The target, an HPt domain-containing protein from Arthrobacter: MQVLPLVDLAVLSELESQLNDPLPAKAFAGDYVAGFPERQLRLRDSVGGRDLPAALDAALSLRNASTMVGAARLAGLATDVLAAVGAADLETLRRLLPLVERCGLETVEDLRSGYLADAVIRLPQDRGGVSR

The starting nanobody, numbered sequentially rather than by an antibody scheme: QVQLQESGGGLVQPGGSLRLSCAASGSIYSVSRMGWYRQAPGKQREQVATITSSGYTKYADSVKGRFTISRDNAKNTVYLQMNSLKPEDTAVYYCNALVYYSGGTSEDSWGQGTQVTVSS

A model of the two together, with the target as the first chain:
Amino acid sequence: MQVLPLVDLAVLSELESQLNDPLPAKAFAGDYVAGFPERQLRLRDSVGGRDLPAALDAALSLRNASTMVGAARLAGLATDVLAAVGAADLETLRRLLPLVERCGLETVEDLRSGYLADAVIRLPQDRGGVSR
Amino acid sequence: QVQLQESGGGLVQPGGSLRLSCAASGSIYSVSRMGWYRQAPGKQREQVATITSSGYTKYADSVKGRFTISRDNAKNTVYLQMNSLKPEDTAVYYCNALVYYSGGTSEDSWGQGTQVTVSS
Repeated sequence: MQVLPLVDLAVLSELESQLNDPLPAKAFAGDYVAGFPERQLRLRDSVGGRDLPAALDAALSLRNASTMVGAARLAGLATDVLAAVGAADLETLRRLLPLVERCGLETVEDLRSGYLADAVIRLPQDRGGVSR
Repeated sequence: QVQLQESGGGLVQPGGSLRLSCAASGSIYSVSRMGWYRQAPGKQREQVATITSSGYTKYADSVKGRFTISRDNAKNTVYLQMNSLKPEDTAVYYCNALVYYSGGTSEDSWGQGTQVTVSS
């Protein structure tokens, strides 16, 4: 079984290369991190309310944004959510939601403490080597 | 509760090599960034290298090109390969990890340290 990385850094490296400047790629990843709580809330609320059209829209938004920033594991989970929405499989959606939420937390922290830690735009988790 | 256990320290001649290991164990959900810090006598603790679970690395300028950080996510273990060691690398080396617990809380945890001594 293949385990996807939390962040596929090659995606961000390719974006930097295509833009010939790391700053726009850093800003894009920063916007992803900043916007993630609202995106997660939309998914949780739509699944919890059994609103399948809203859940579809939220899951598409999550997968597309995650793919573009290289959040491969979360993009994979979002794909599983899309399949469950398409099947109206509420039991599977209920099981997937906490996995998405946990993976999202880890993904955001990975970006904050790694890729974004060196950016001009500082995030709340910006300590890189301070002792207690 | 997490425990970080360092190993691999010791006494080595200038120009020599050592490999440090640190495993995170305990009732933990996952490990985020891991890293190595060092403290020489009379000096403040300084960052040596860090690595995220996705593989993003950072190094102190003083060790770039000589030290390599890596990790094995399945074992929650971080390594520091130290080549071309110099007397100024003499220090206690501490493992550091940001860990997550099942309830969603996190902890920035430290090991007990392992001594590295570079002496002719």

The site lay along a helical stretch of the target bearing R102 and the acidic E106, E109 and D110. The binder's CDR1 and CDR3 met this stretch, while CDR2 also reached target V7, L9, G114, Y115 and D118. Every structure and binding effect here was computed, not measured. Each candidate was built on the best design so far, called the reference.

## Candidate 1: positions 29 and 98

The mutations were Y to L at position 29 (CDR1) and L to V at position 98 (CDR3). Y29 had packed against target R102, and L98 against E109. Computationally, this candidate bound less well than the reference. It had no reliable pose. Smaller side chains may have loosened the packing, but neither mutation can be blamed individually.

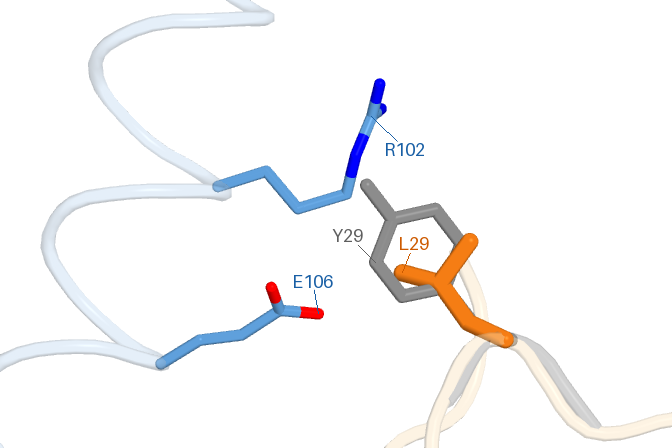
Y to L at position 29 near target R102 and E106, with the old side chain gray, the new orange and target residues blue. The close-ups each come from a single predicted structure, whose polar contacts are dashed; the discussion ignores those that don't recur across predictions.

## Candidate 2: position 54

S to G at position 54 (CDR2) removed a side chain from a busy spot: S54 had packed on target V7 and hydrogen-bonded to its backbone and to D110. The swap left a weaker predicted binder, with no trustworthy placement. Losing the hydroxyl probably loosened this anchor.

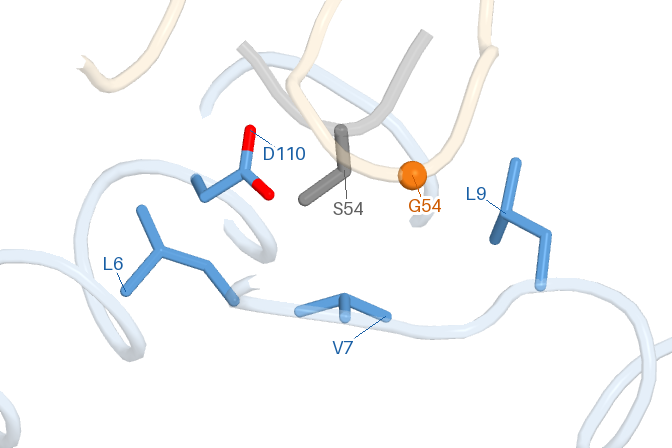
S to G at position 54, with target L6, V7, L9 and D110.

## Candidate 3: position 32

S to K at position 32 (CDR1) replaced a serine that only grazed target E109. Relative to the reference, it made a poorer binder in the prediction. No dependable pose emerged. Lysine might seem suited to an acidic surface, but perhaps lacked room.

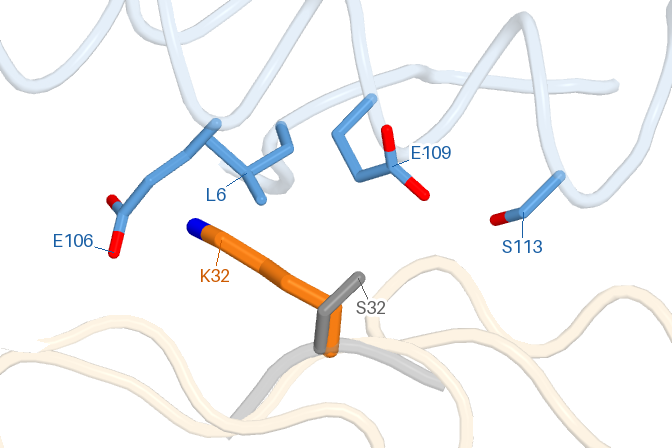
S to K at position 32, overlaid on the earlier pose near target E106, E109 and S113.

## Candidate 4: positions 54 and 98

This candidate combined S to W at position 54 with L to Y at position 98, where the old residues had engaged target V7 and D110, and E109, respectively. Its predicted binding was weaker than the reference's, and its pose uncertain. Either ring could have crowded the interface.

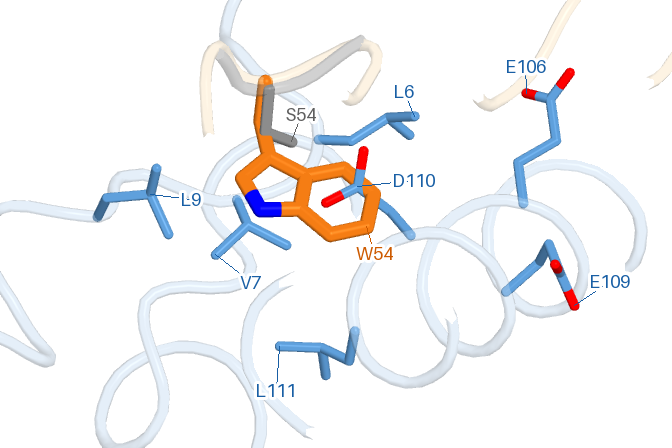
S to W at position 54, overlaid on the earlier pose near target V7, L9 and D110.

## Candidate 5: position 102

The mutation was S to E at binder position 102 (CDR3), whose backbone had hydrogen-bonded to target R102. Computationally, the candidate bound far better and became the reference. A salt bridge to R102 replaced the hydrogen bond, so charge complementarity was the likely reason.

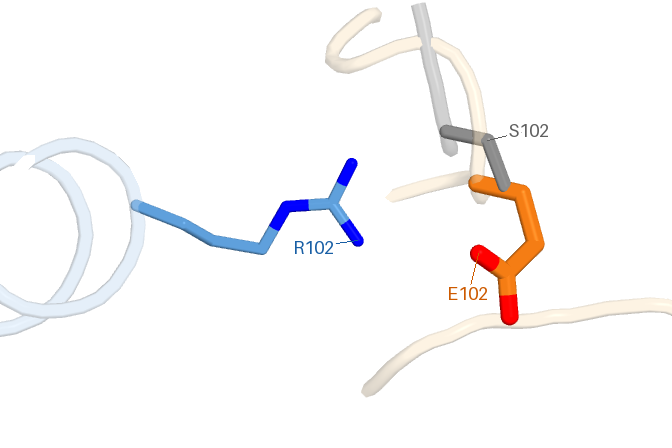
S to E at binder position 102, with target R102.

## Candidate 6: position 29

Y to F at position 29 took the hydroxyl off the ring lying against target R102. This left a much weaker predicted binder, without a credible pose. The earlier contacts did not explain why the hydroxyl should matter here.

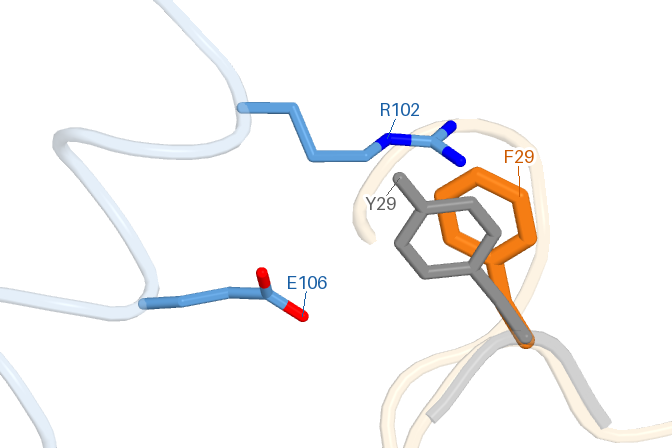
Y to F at position 29, overlaid on the earlier pose near target R102 and E106.

## Candidate 7: position 54

S to N at position 54 put an amide where serine had linked target V7 and D110. Relative to the reference, it made a far poorer binder in the model, and no pose was convincing. With glycine also unfavorable, the position seemed to need both serine's hydroxyl and its small size.

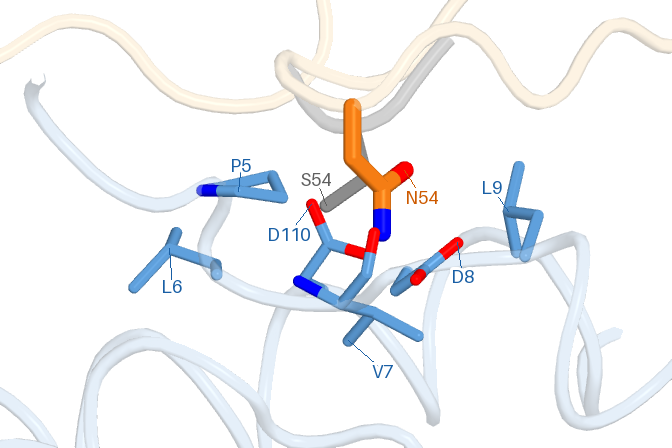
S to N at position 54, overlaid on the earlier pose near target L6, V7 and D110.

## Candidate 8: positions 29 and 100

Y to F at position 29 was paired with Y to L at position 100 (CDR3). Y29 had rested on target R102, and Y100 on E106 and E109. Predicted binding was far stronger, and both mutations entered the reference.

L100 kept those contacts and added target L105. F29 packed on R102 and made a backbone hydrogen bond to it, while binder S30 gained packing against E106. Since F29 alone had fared badly, leucine probably helped by seating the loops differently, though the mutations may have cooperated.

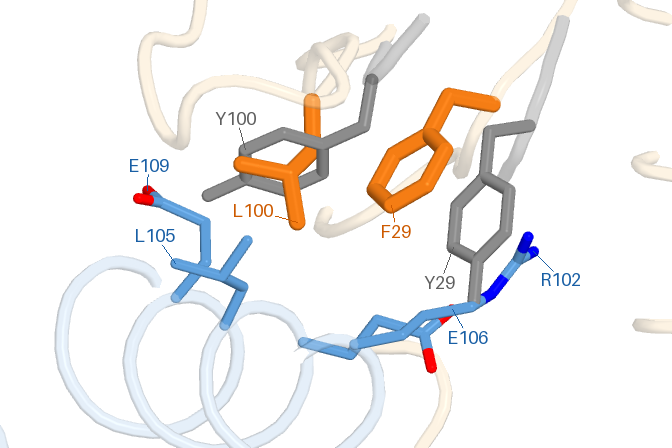
Y to L at position 100 and Y to F at position 29, with the old binder overlaid on the new pose near target R102, L105, E106 and E109.

## Candidate 9: position 52

T to S at position 52 (CDR2) trimmed a residue that only brushed target D110, S113 and G114. Computationally, the candidate bound comparably to the reference, which kept T52. S52 hydrogen-bonded to D110, but binder S53 and S54 already did so, and another partner apparently added little.

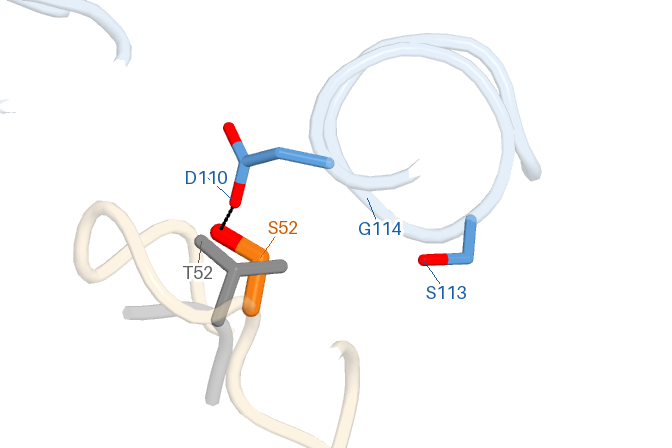
T to S at position 52, with target D110, S113 and G114.

## Candidate 10: positions 52 and 56

The mutations, both in CDR2, were T to M at position 52 and Y to L at position 56. T52 had made only light contact, whereas Y56 had packed on target L9, G114 and Y115 and hydrogen-bonded to K26. Together they left a much weaker predicted binder.

The pose changed, with M52 against target D80 and L96, and L56 just reaching L99. Added bulk, the lost ring or both may have dislodged CDR2.

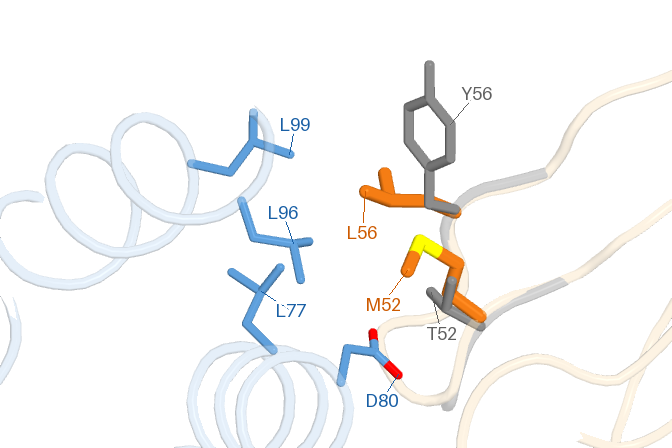
T to M at position 52 and Y to L at position 56, with the old binder overlaid on the new pose near target D80, L96 and L99.

## Candidate 11: position 32

S to G at position 32 removed a serine that by now packed on target E109 and hydrogen-bonded to S113. Relative to the reference, it made a poorer predicted binder. G32 held no stable contact. Taken with the lysine result, this suggested that a small polar side chain fitted best.

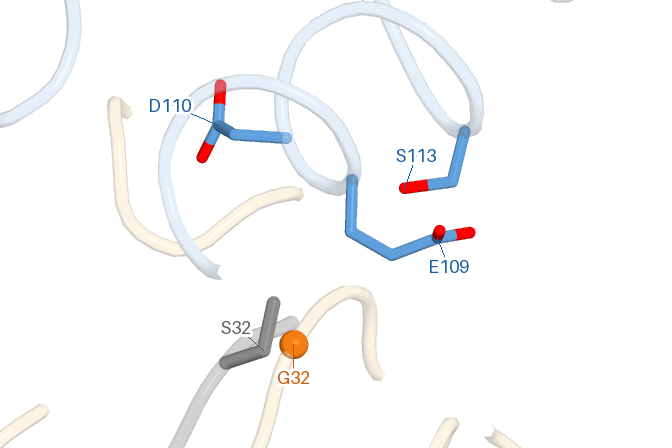
S to G at position 32, with target E109, D110 and S113.

## Candidate 12: position 53

S to N at position 53 (CDR2) altered a residue hydrogen-bonded to target D110 through both backbone and side chain. Predicted binding was stronger, and this candidate became the reference. N53 kept only the backbone bond but reached target L6, and that packing plausibly outweighed the loss.

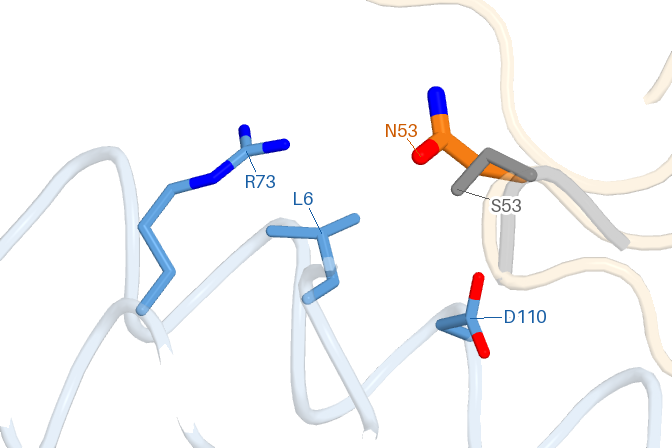
S to N at position 53, with target L6, R73 and D110.

## Candidate 13: position 56

Y to N at position 56 replaced the ring covering target L9, G114 and Y115. Computationally, the candidate bound less well than the reference. N56 retained only G114, presumably being too short and polar to cover this hydrophobic patch.

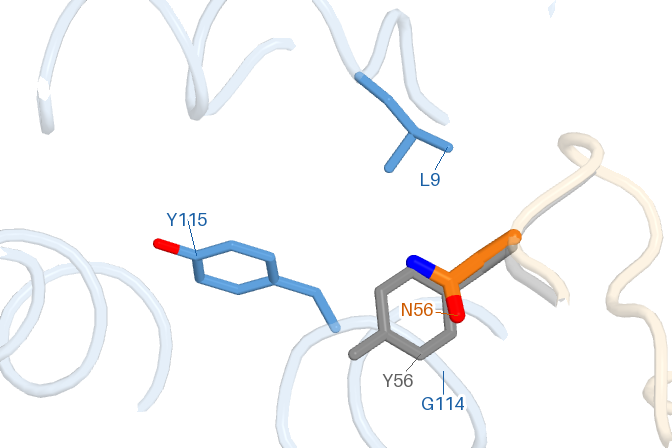
Y to N at position 56, with the old binder overlaid on the new pose near target L9, G114 and Y115.

## Candidate 14: position 55

G to D at position 55 (CDR2) added a charge where glycine had skimmed target L9. The swap left predicted binding about equal, and the reference kept G55. D55 was just as marginal a contact, probably facing solvent.

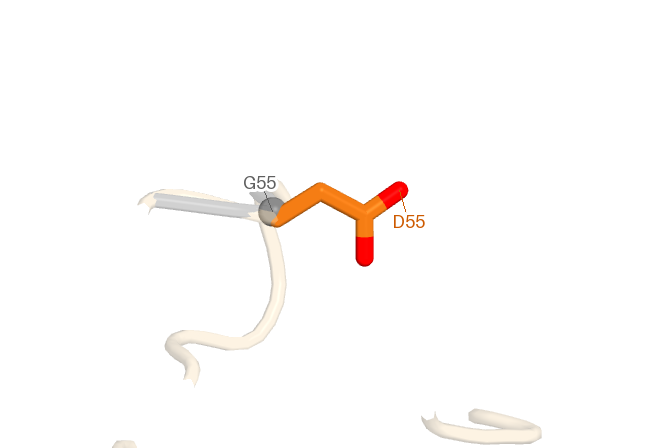
G to D at position 55, with the old binder overlaid on the new pose and no target residue close enough to draw.

## Candidate 15: position 100

L to Y at position 100 restored tyrosine where leucine had packed on target L105 and E106. Relative to the reference, this made a far poorer predicted binder. Y100 scarcely reached L105, and CDR1 suffered too: F29 lost its backbone bond to R102, S30 its packing on E106, and S32 its packing on E109. This isolated leucine's importance alongside F29, and suggested that the larger ring kept CDR1 from settling.

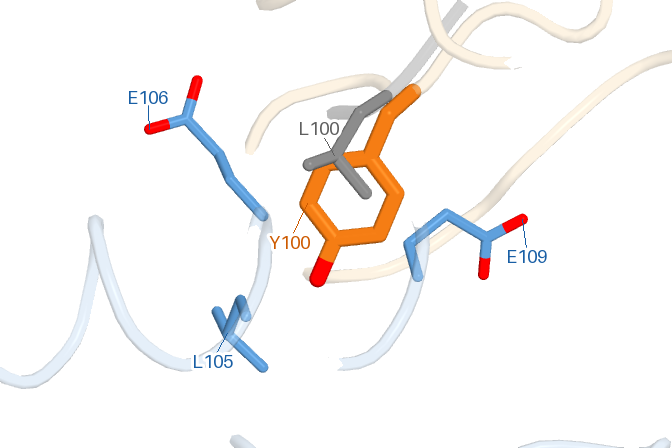
L to Y at position 100, with target L105, E106 and E109.

## What the target wants

The best design was candidate 12, carrying F29, N53, L100 and E102, with a confidently modelled interface and far better predicted binding than the start.

Its sequence: QVQLQESGGGLVQPGGSLRLSCAASGSIFSVSRMGWYRQAPGKQREQVATITNSGYTKYADSVKGRFTISRDNAKNTVYLQMNSLKPEDTAVYYCNALVLYEGGTSEDSWGQGTQVTVSS

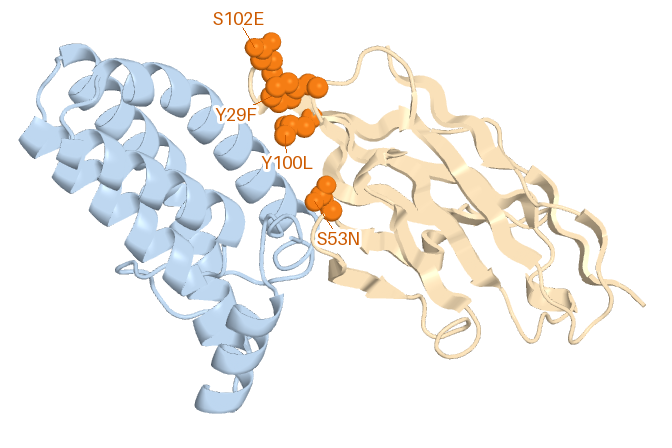
The final complex, target pale blue and binder pale orange, with side chains that differ from the start as orange spheres.

In CDR3, the predictions favored leucine at 100 against target L105 and E106, and glutamate at 102, although its salt bridge to target R102 was not evident in the final model. In CDR1 they favored serine at 32 against E109 and S113. F29 lay on R102 and L105, but did well only with L100 and was never shown to beat tyrosine.

In CDR2 they favored asparagine at 53 reaching L6, serine at 54 linking V7 and D110, and tyrosine at 56 covering L9, G114 and Y115. Binder S30, K58 and L98 met target E106, D118 and E109, respectively, but were never varied alone. Serine at 52 and aspartate at 55 were tolerated without gain. The predictions argued against enlarging or removing the serines at 32 and 54, giving up the ring at 56, or pairing tyrosine at 100 with F29.